Q: The target is a putative Se/S carrier protein-like domain-containing protein from Oscillospiraceae, possibly just one domain of it: MGKSYLIIAKNTGQMMLVDKIMRDNGIKTEIVPAPPRPGMACTKAVKISDSGLSLGKQLLSEKKVEVNSIVADEALVLGAFINSKLN

The starting binder is a nanobody: DVQLQESGGGSVQAGGSLTLSCTASGLNVDNLFMGWYRQAPGKERELIATITPFGEAYYKDSVQGRFIITRDNTGDNTKSTVTLQMNRLKPEDTAVYYCNTYDVDTKEETWGQGTRVTVSS

Predicted starting complex, target first:
Amino acid sequence: MGKSYLIIAKNTGQMMLVDKIMRDNGIKTEIVPAPPRPGMACTKAVKISDSGLSLGKQLLSEKKVEVNSIVADEALVLGAFINSKLN
Amino acid sequence: DVQLQESGGGSVQAGGSLTLSCTASGLNVDNLFMGWYRQAPGKERELIATITPFGEAYYKDSVQGRFIITRDNTGDNTKSTVTLQMNRLKPEDTAVYYCNTYDVDTKEETWGQGTRVTVSS
């Protein structure tokens, strides 16, 4: 499957912790530019595939790591498309 | 299933302001695009503002600069509230305003019941 999810951390320290937790547990990660958003300090997001999503969420919950959000990667493409249709 | 609760609206004189609110409830609201369409009598329903799962807002030119959409999610990600602040209202803004959500993960779309906004001269 080509489906991916972006883990949006609250800050850079949390982003690095999320990355480490995933990698230490066999979930492949990619560090990618985070989508622009108001008030966010971290410019990077942790990308994982859908095959790691269920375990990834469980690990974050067990370690009490509360990230900002976990969002399907498709949201990036769809947002740009919707904006092009508004005008 | 996403459930929507709309509030706000009413009547105002031209130049005034109104605030619309829409709360989406579900198992995971992180993947929702949320926004408003409006429909004036005899016109087609049109998308006027949307806010992405990431919090980025997009506006139709006719409302850009006058309307502000913002979003706040609960920490457990089961509720998301969007607010549409409508400033410098004009008679042509008179319409029924519909909250809309689109879940980018499930592809499900949900519509609110509509909120009437009347702007008089």
């Amino acid at each position: 499957m080509g489906k991916s999810y972006l883990i949006i951390a609250k800050n850079t320290g949390q982003m690095m912790l999320v990355d480490k937790i995933m990698r230490d547990n066999g979930i492949k990660t990619e560090i990618v530019p985070a989508p622009p958003r108001p008030g966010m300090a971290c410019t990077k997001a942790v990308k994982i595939s859908d095959s790691g999503l269920s375990l990834g969420k469980q690990l974050l919950s067990e370690k009490k790591v509360e990230v900002n959000s976990i969002v399907a990667d498709e949201a990036l493409v769809l947002g740009a498309f919707i904006n092009s249709k508004l005008n | 299933d996403v459930q929507l609760q709309e509030s706000g609206g009413g009547s105002v004189q031209a130049g005034g302001s109104l605030t619309l609110s829409c709360t989406a409830s579900g198992l995971n609201v992180d993947n929702l695009f949320m926004g408003w369409y409006r429909q004036a009598p005899g016109k087609e329903r049109e998308l006027i503002a949307t806010i992405t799962p990431f919090g980025e807002a997009y506006y139709k030119d006719s409302v850009q600069g006058r309307f502000i959409i913002t979003r706040d999610n609960t920490g457990d990600n089961t509720k998301s509230t969007v607010t549409l602040q409508m400033n410098r209202l004009k008679p042509e803004d008179t319409a029924v305003y519909y909250c809309n959500t689109y879940d980018v993960d499930t592809k499900e779309e949900t519509w609110g019941q509509g909120t009437r906004v009347t702007v008089s001269s």

Where do they meet?

A: The site centers on a helical stretch of the target, Glu74 to Leu86, beside strand residues including Tyr5, Leu6, Ile8 and Val71. All three nanobody CDRs reach it, along with some framework. Numbering is sequential along each chain, with no antibody scheme. Every structure and binding outcome here is computed, not measured.

Q: The starting design is our reference. What does D105L, in CDR3, do?

A: It is predicted to be harmful. Asp105 forms a salt bridge and a backbone hydrogen bond with target Lys3, and both packs against and hydrogen-bonds to target Tyr5. Leucine leaves the binding pose uncertain, perhaps because its extra bulk fits poorly.

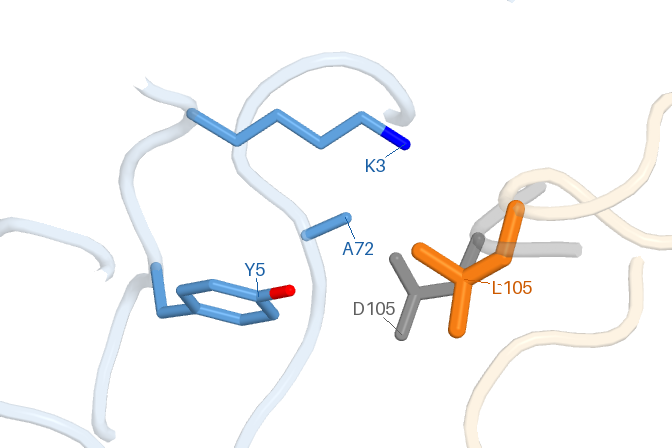
D105L near target Lys3, Tyr5 and Ala72, with the old side chain gray, the new one orange and target residues blue. In every panel, a dashed line is a polar contact in that particular model; some don't hold up in repeat predictions, and the text doesn't count them.

Q: And D105F?

A: The prediction is very harmful, with no reliable pose. A large ring may crowd the spot that the short aspartate occupies beside target Lys3 and Tyr5.

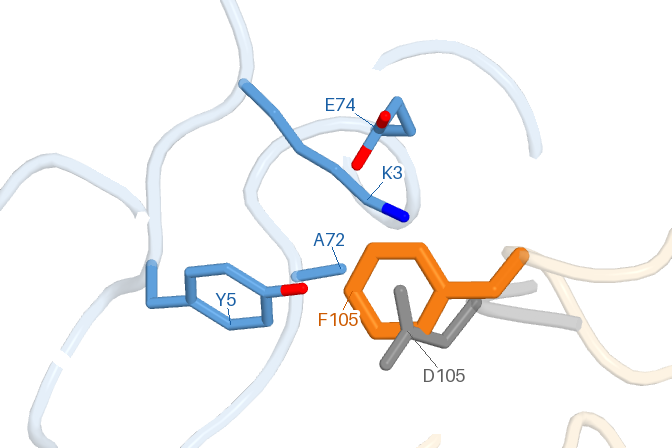
D105F, laid onto the reference pose, near target Lys3, Tyr5, Ala72 and Glu74.

Q: What about V104T, next door?

A: This mutation is predicted to be very harmful. Val104 rests against target Glu74, Ala75 and Leu78. Threonine has nearly the same shape, yet gives no dependable placement, suggesting that this largely nonpolar contact resists swapping a methyl for a hydroxyl.

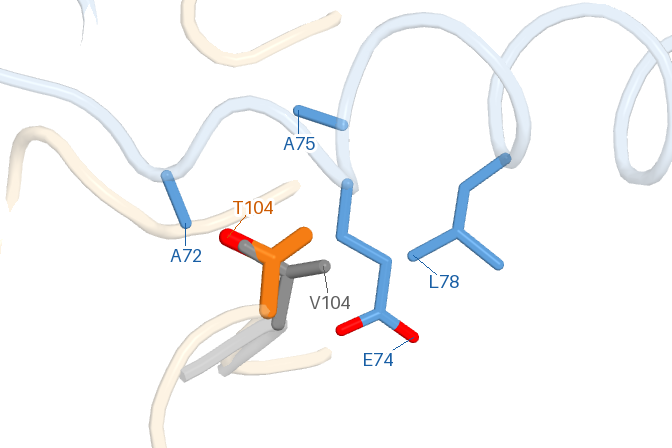
V104T near target Ala72, Glu74, Ala75 and Leu78.

Q: How does P53L, in CDR2, fare?

A: It comes out as strongly harmful in the prediction. Pro53 nestles against target Val71 and Ala75, while the leucine variant has no clear pose. Proline's compactness, or its restraint on the loop backbone, may be what matters.

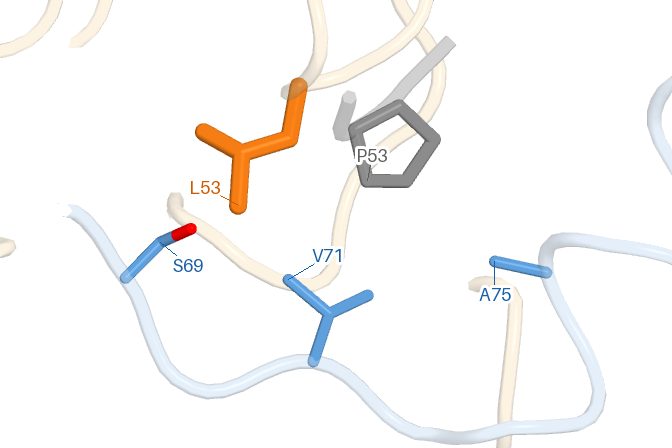
P53L, laid onto the reference pose, near target Ser69, Val71 and Ala75.

Q: Back in CDR3, what does Y102R do?

A: It is expected to be very harmful. Tyr102 lies against target Leu78, and with arginine the docking becomes uncertain. A flexible, charged side chain probably covers that leucine less well than a ring.

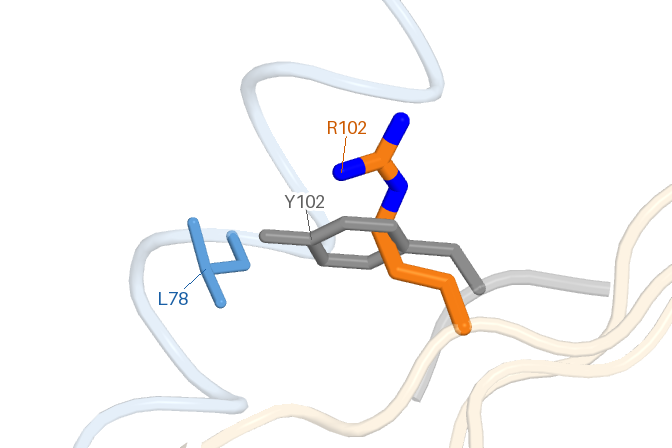
Y102R near target Leu78.

Q: What happens with D105V?

A: It is predicted to be harmless, about level with the reference, which stays. Valine only grazes target Lys3, Tyr5 and Ala72, giving up aspartate's salt bridge and hydrogen bonds. Those bonds therefore look dispensable, and the trouble with leucine and phenylalanine may be size.

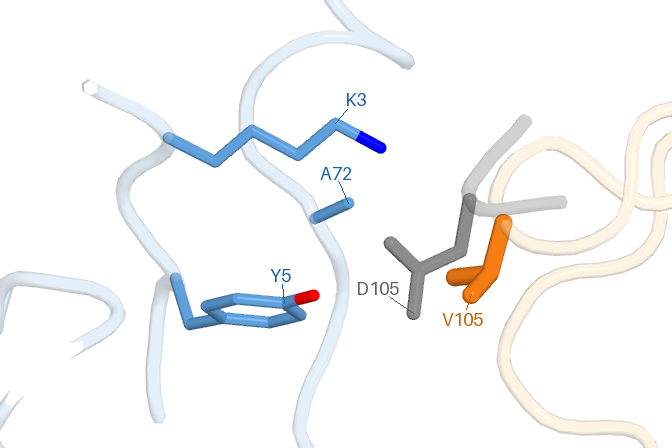
D105V near target Lys3, Tyr5 and Ala72.

Q: And F54Y, in CDR2?

A: The prediction marks it as harmful. Phe54 sits in a hydrophobic pocket of target Leu6, Ile8, Pro35, Val71, Ala75 and Leu76. Tyrosine leaves the pose in doubt, plausibly because its hydroxyl finds neither room nor a partner there.

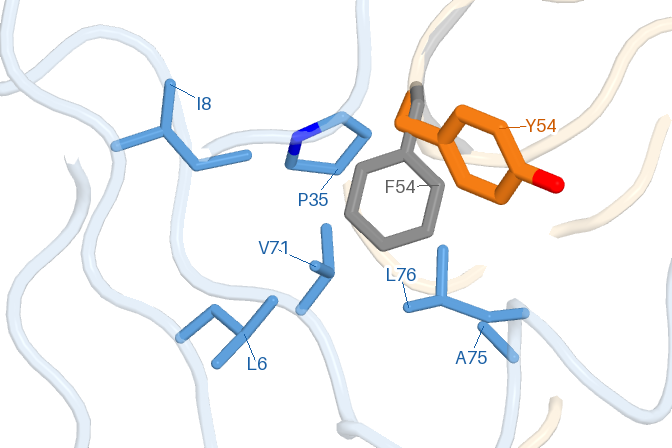
F54Y near target Leu6, Ile8, Pro35, Val71, Ala75 and Leu76.

Q: What about E56V, in the same loop?

A: It is predicted to be harmful. Glu56 merely brushes target Pro36, yet the valine variant cannot be placed reliably. So slight a contact does not explain the result.

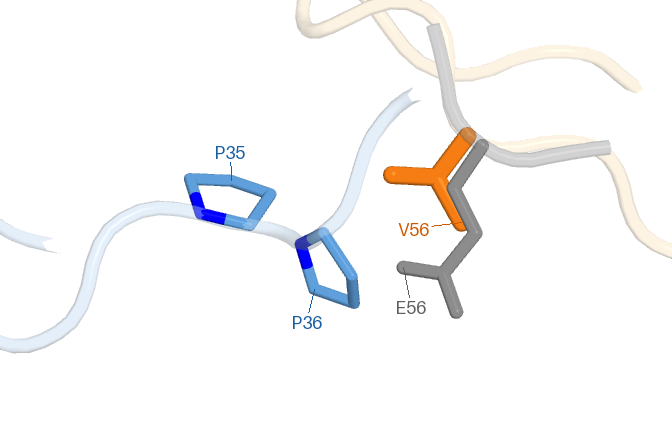
E56V near target Pro35 and Pro36.

Q: How does Y58R, further along CDR2, compare?

A: Its predicted effect is harmful. Tyr58 leans on the target helix at Gly79 and Asn83, whereas arginine yields no settled pose. A long, positively charged side chain may be a poor match for this uncharged patch.

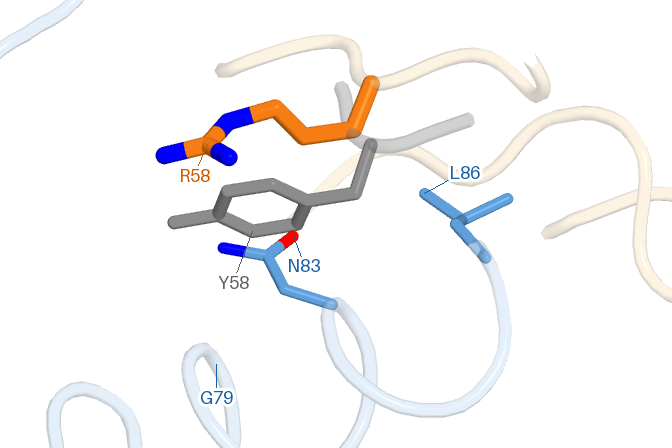
Y58R near target Gly79, Asn83 and Leu86.

Q: What does D105K do in CDR3?

A: It is predicted to be very harmful, and the pose is unresolved. Lysine is longer than aspartate and would replace the salt bridge to target Lys3 with like charges side by side. Both differences could count against it.

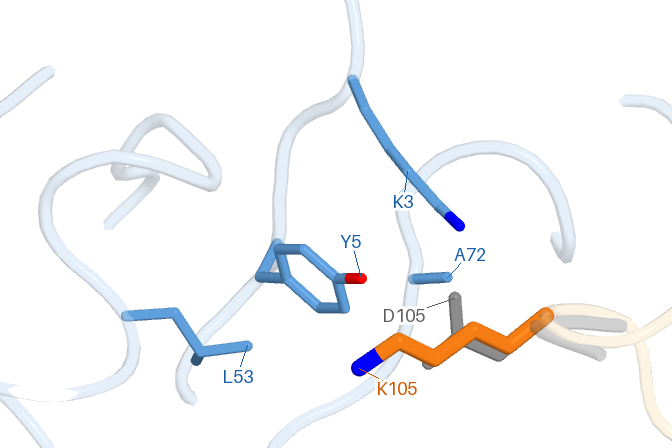
D105K, laid onto the reference pose, near target Lys3, Tyr5, Leu53 and Ala72.

Q: What about T50Q+Y102L, in CDR2 and CDR3?

A: Together they are predicted to be harmful. In the reference, Thr50 lightly touches target Ile82 and Leu86, and Tyr102 covers target Leu78. The variant has no trustworthy pose. Glutamine adds length and leucine removes a ring, but neither can be blamed alone.

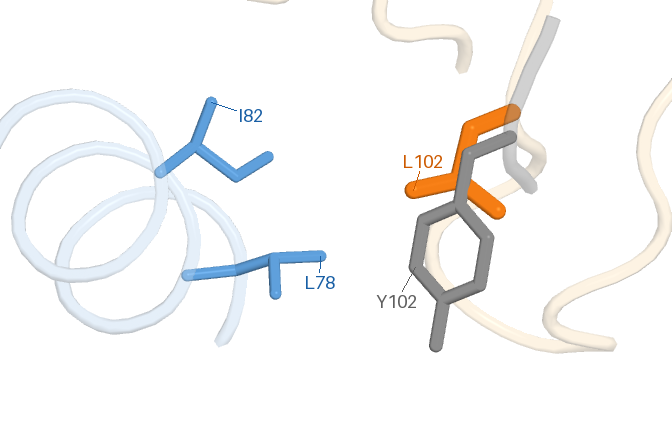
Y102L, from T50Q+Y102L, near target Leu78 and Ile82.

Q: And Y102H by itself?

A: Strongly harmful is the prediction, with the docking uncertain. Histidine keeps a ring, but a smaller, more polar one. As with arginine, the likely problem is poorer nonpolar coverage of target Leu78.

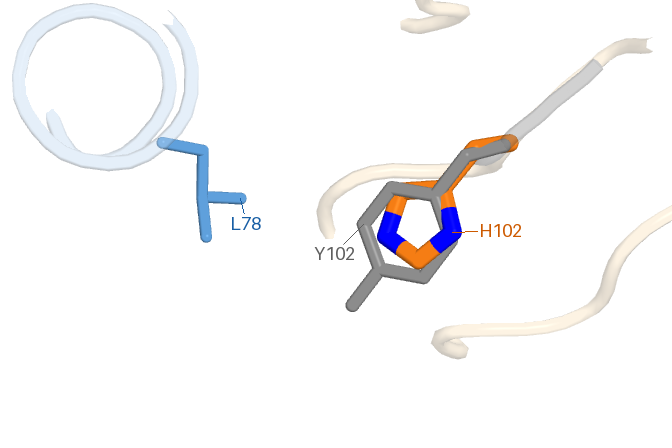
Y102H near target Leu78.

Q: How does E56R fare in CDR2?

A: It is predicted to be very harmful, leaving no clear pose. Glutamate's faint contact with target Pro36 again explains little. Valine removes a negative charge and arginine reverses it, so charge near target Arg37 may matter, though no such pairing is seen.

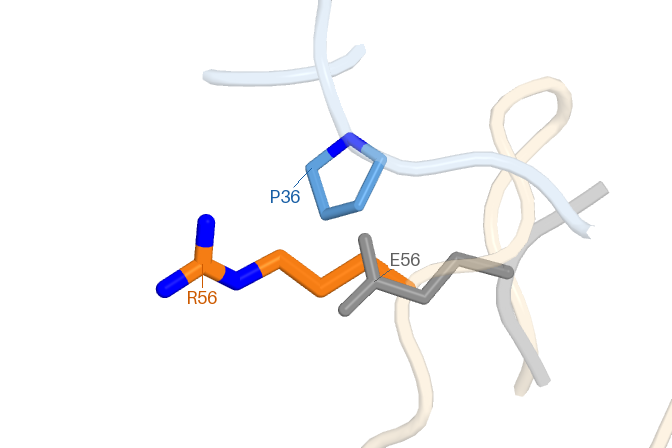
E56R near target Pro36.

Q: What does T50N+Y58F, both in CDR2, do?

A: The pair is predicted to be helpful and becomes the reference. Asn50 packs against target Ile82, which threonine only skimmed. Phe58 keeps the contact with target Asn83 but loses the one with Gly79. A closer fit to the helix may be responsible, though neither mutation can be credited separately.

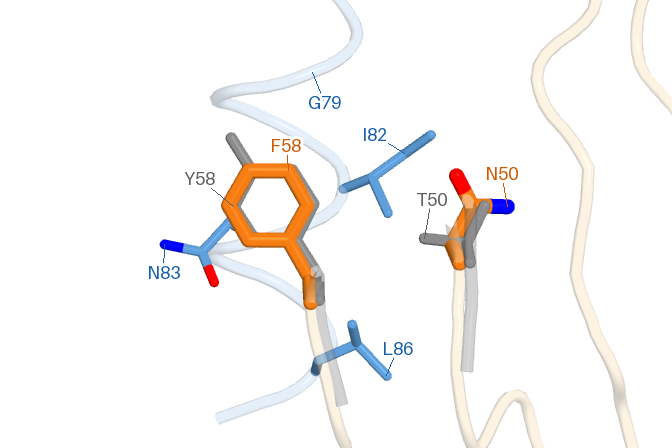
T50N+Y58F near target Gly79, Ile82, Asn83 and Leu86.

Q: On that reference, what about F33P, in CDR1?

A: The expected effect is very harmful. Phe33 spans target Ala75, Leu78, Gly79 and Ile82, and the proline variant has no dependable pose. Proline probably cannot cover that helix face and may also distort the nanobody backbone.

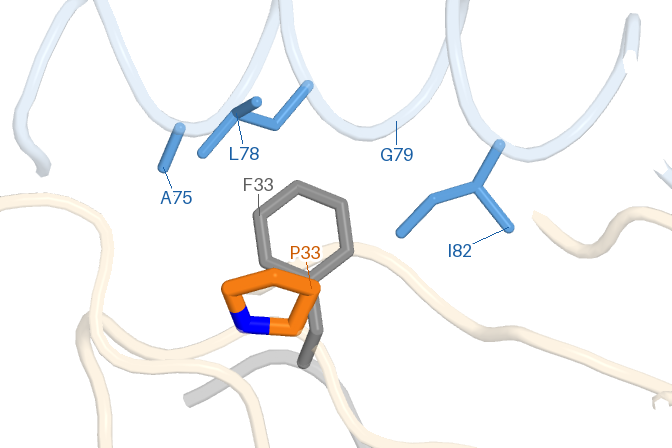
F33P near target Ala75, Leu78, Gly79 and Ile82.

Q: And G55D, in CDR2?

A: It is predicted to be helpful, so the reference now includes it. Gly55 hardly reaches target Arg37 and Pro38, while aspartate packs against Arg37. Placing a negative side chain beside that positive one plausibly explains the gain.

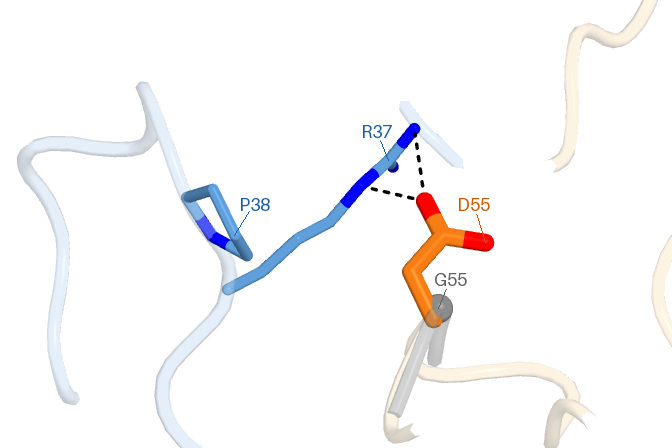
G55D near target Arg37 and Pro38.

Q: What happens with F58Q, in the same loop?

A: This step is predicted to be helpful and is carried forward. In the reference, Phe58 rests on target Asn83 and Leu86. Glutamine keeps the Asn83 contact and hydrogen-bonds to the backbone of target Gly79, while nanobody Pro53 gains packing against target Ala75. A neutral amide seems to suit this spot, offering a bond that phenylalanine cannot.

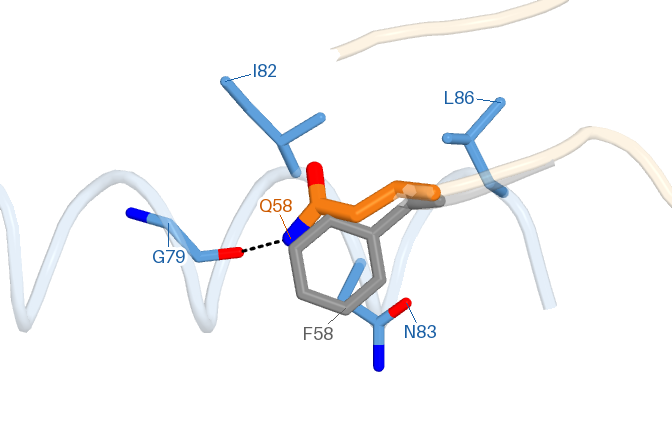
F58Q near target Gly79, Ile82, Asn83 and Leu86.

Q: What does V104T do in CDR3 on this reference?

A: It is again predicted to be very harmful, and is not kept. Valine still lies against target Glu74, Ala75 and Leu78, and threonine again leaves the pose uncertain. The preference for a nonpolar side chain apparently survives the CDR2 changes.

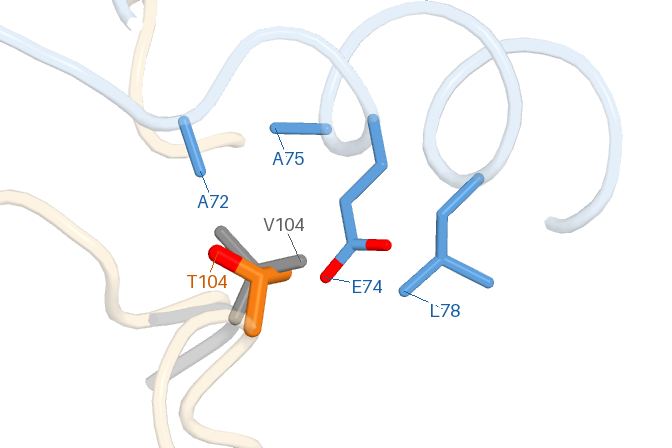
V104T on the updated reference, near target Ala72, Glu74, Ala75 and Leu78.

Q: Which design is best overall?

A: The one carrying T50N+G55D+Y58Q relative to the start: DVQLQESGGGSVQAGGSLTLSCTASGLNVDNLFMGWYRQAPGKERELIANITPFDEAQYKDSVQGRFIITRDNTGDNTKSTVTLQMNRLKPEDTAVYYCNTYDVDTKEETWGQGTRVTVSS

It is predicted to bind far better than the starting design, with a confidently modelled interface. Its Asp55 forms a salt bridge with target Arg37, and its Lys107 another with target Glu74. Nanobody Asp30 and Asn31 hydrogen-bond to the backbone of the target strand at Ile70 and Ala72.

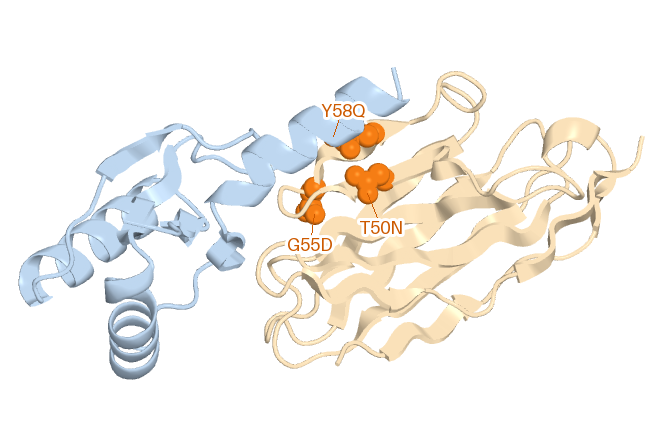
The whole final complex, with the target pale blue, the binder pale orange and side chains that differ from the start as orange spheres.

Q: What does this target want from a binder?

A: The predictions favor a nonpolar center: binder Phe54 in the pocket, Pro53 beside it, and Phe33, Tyr102 and Val104 against the helix. Around that center they favor Asp55 facing target Arg37, Gln58 bonding to the target backbone, and Glu56 retained. Asn50 against target Ile82 belongs to the best design, though its own contribution is unknown. Binder position 105 accepts a small residue, aspartate or valine.

They disfavor added hydroxyls at binder positions 54 and 104, leucine at 53, proline at 33, arginine or histidine at 102, valine at 56, arginine at 56 or 58, and bulky or positive side chains at 105.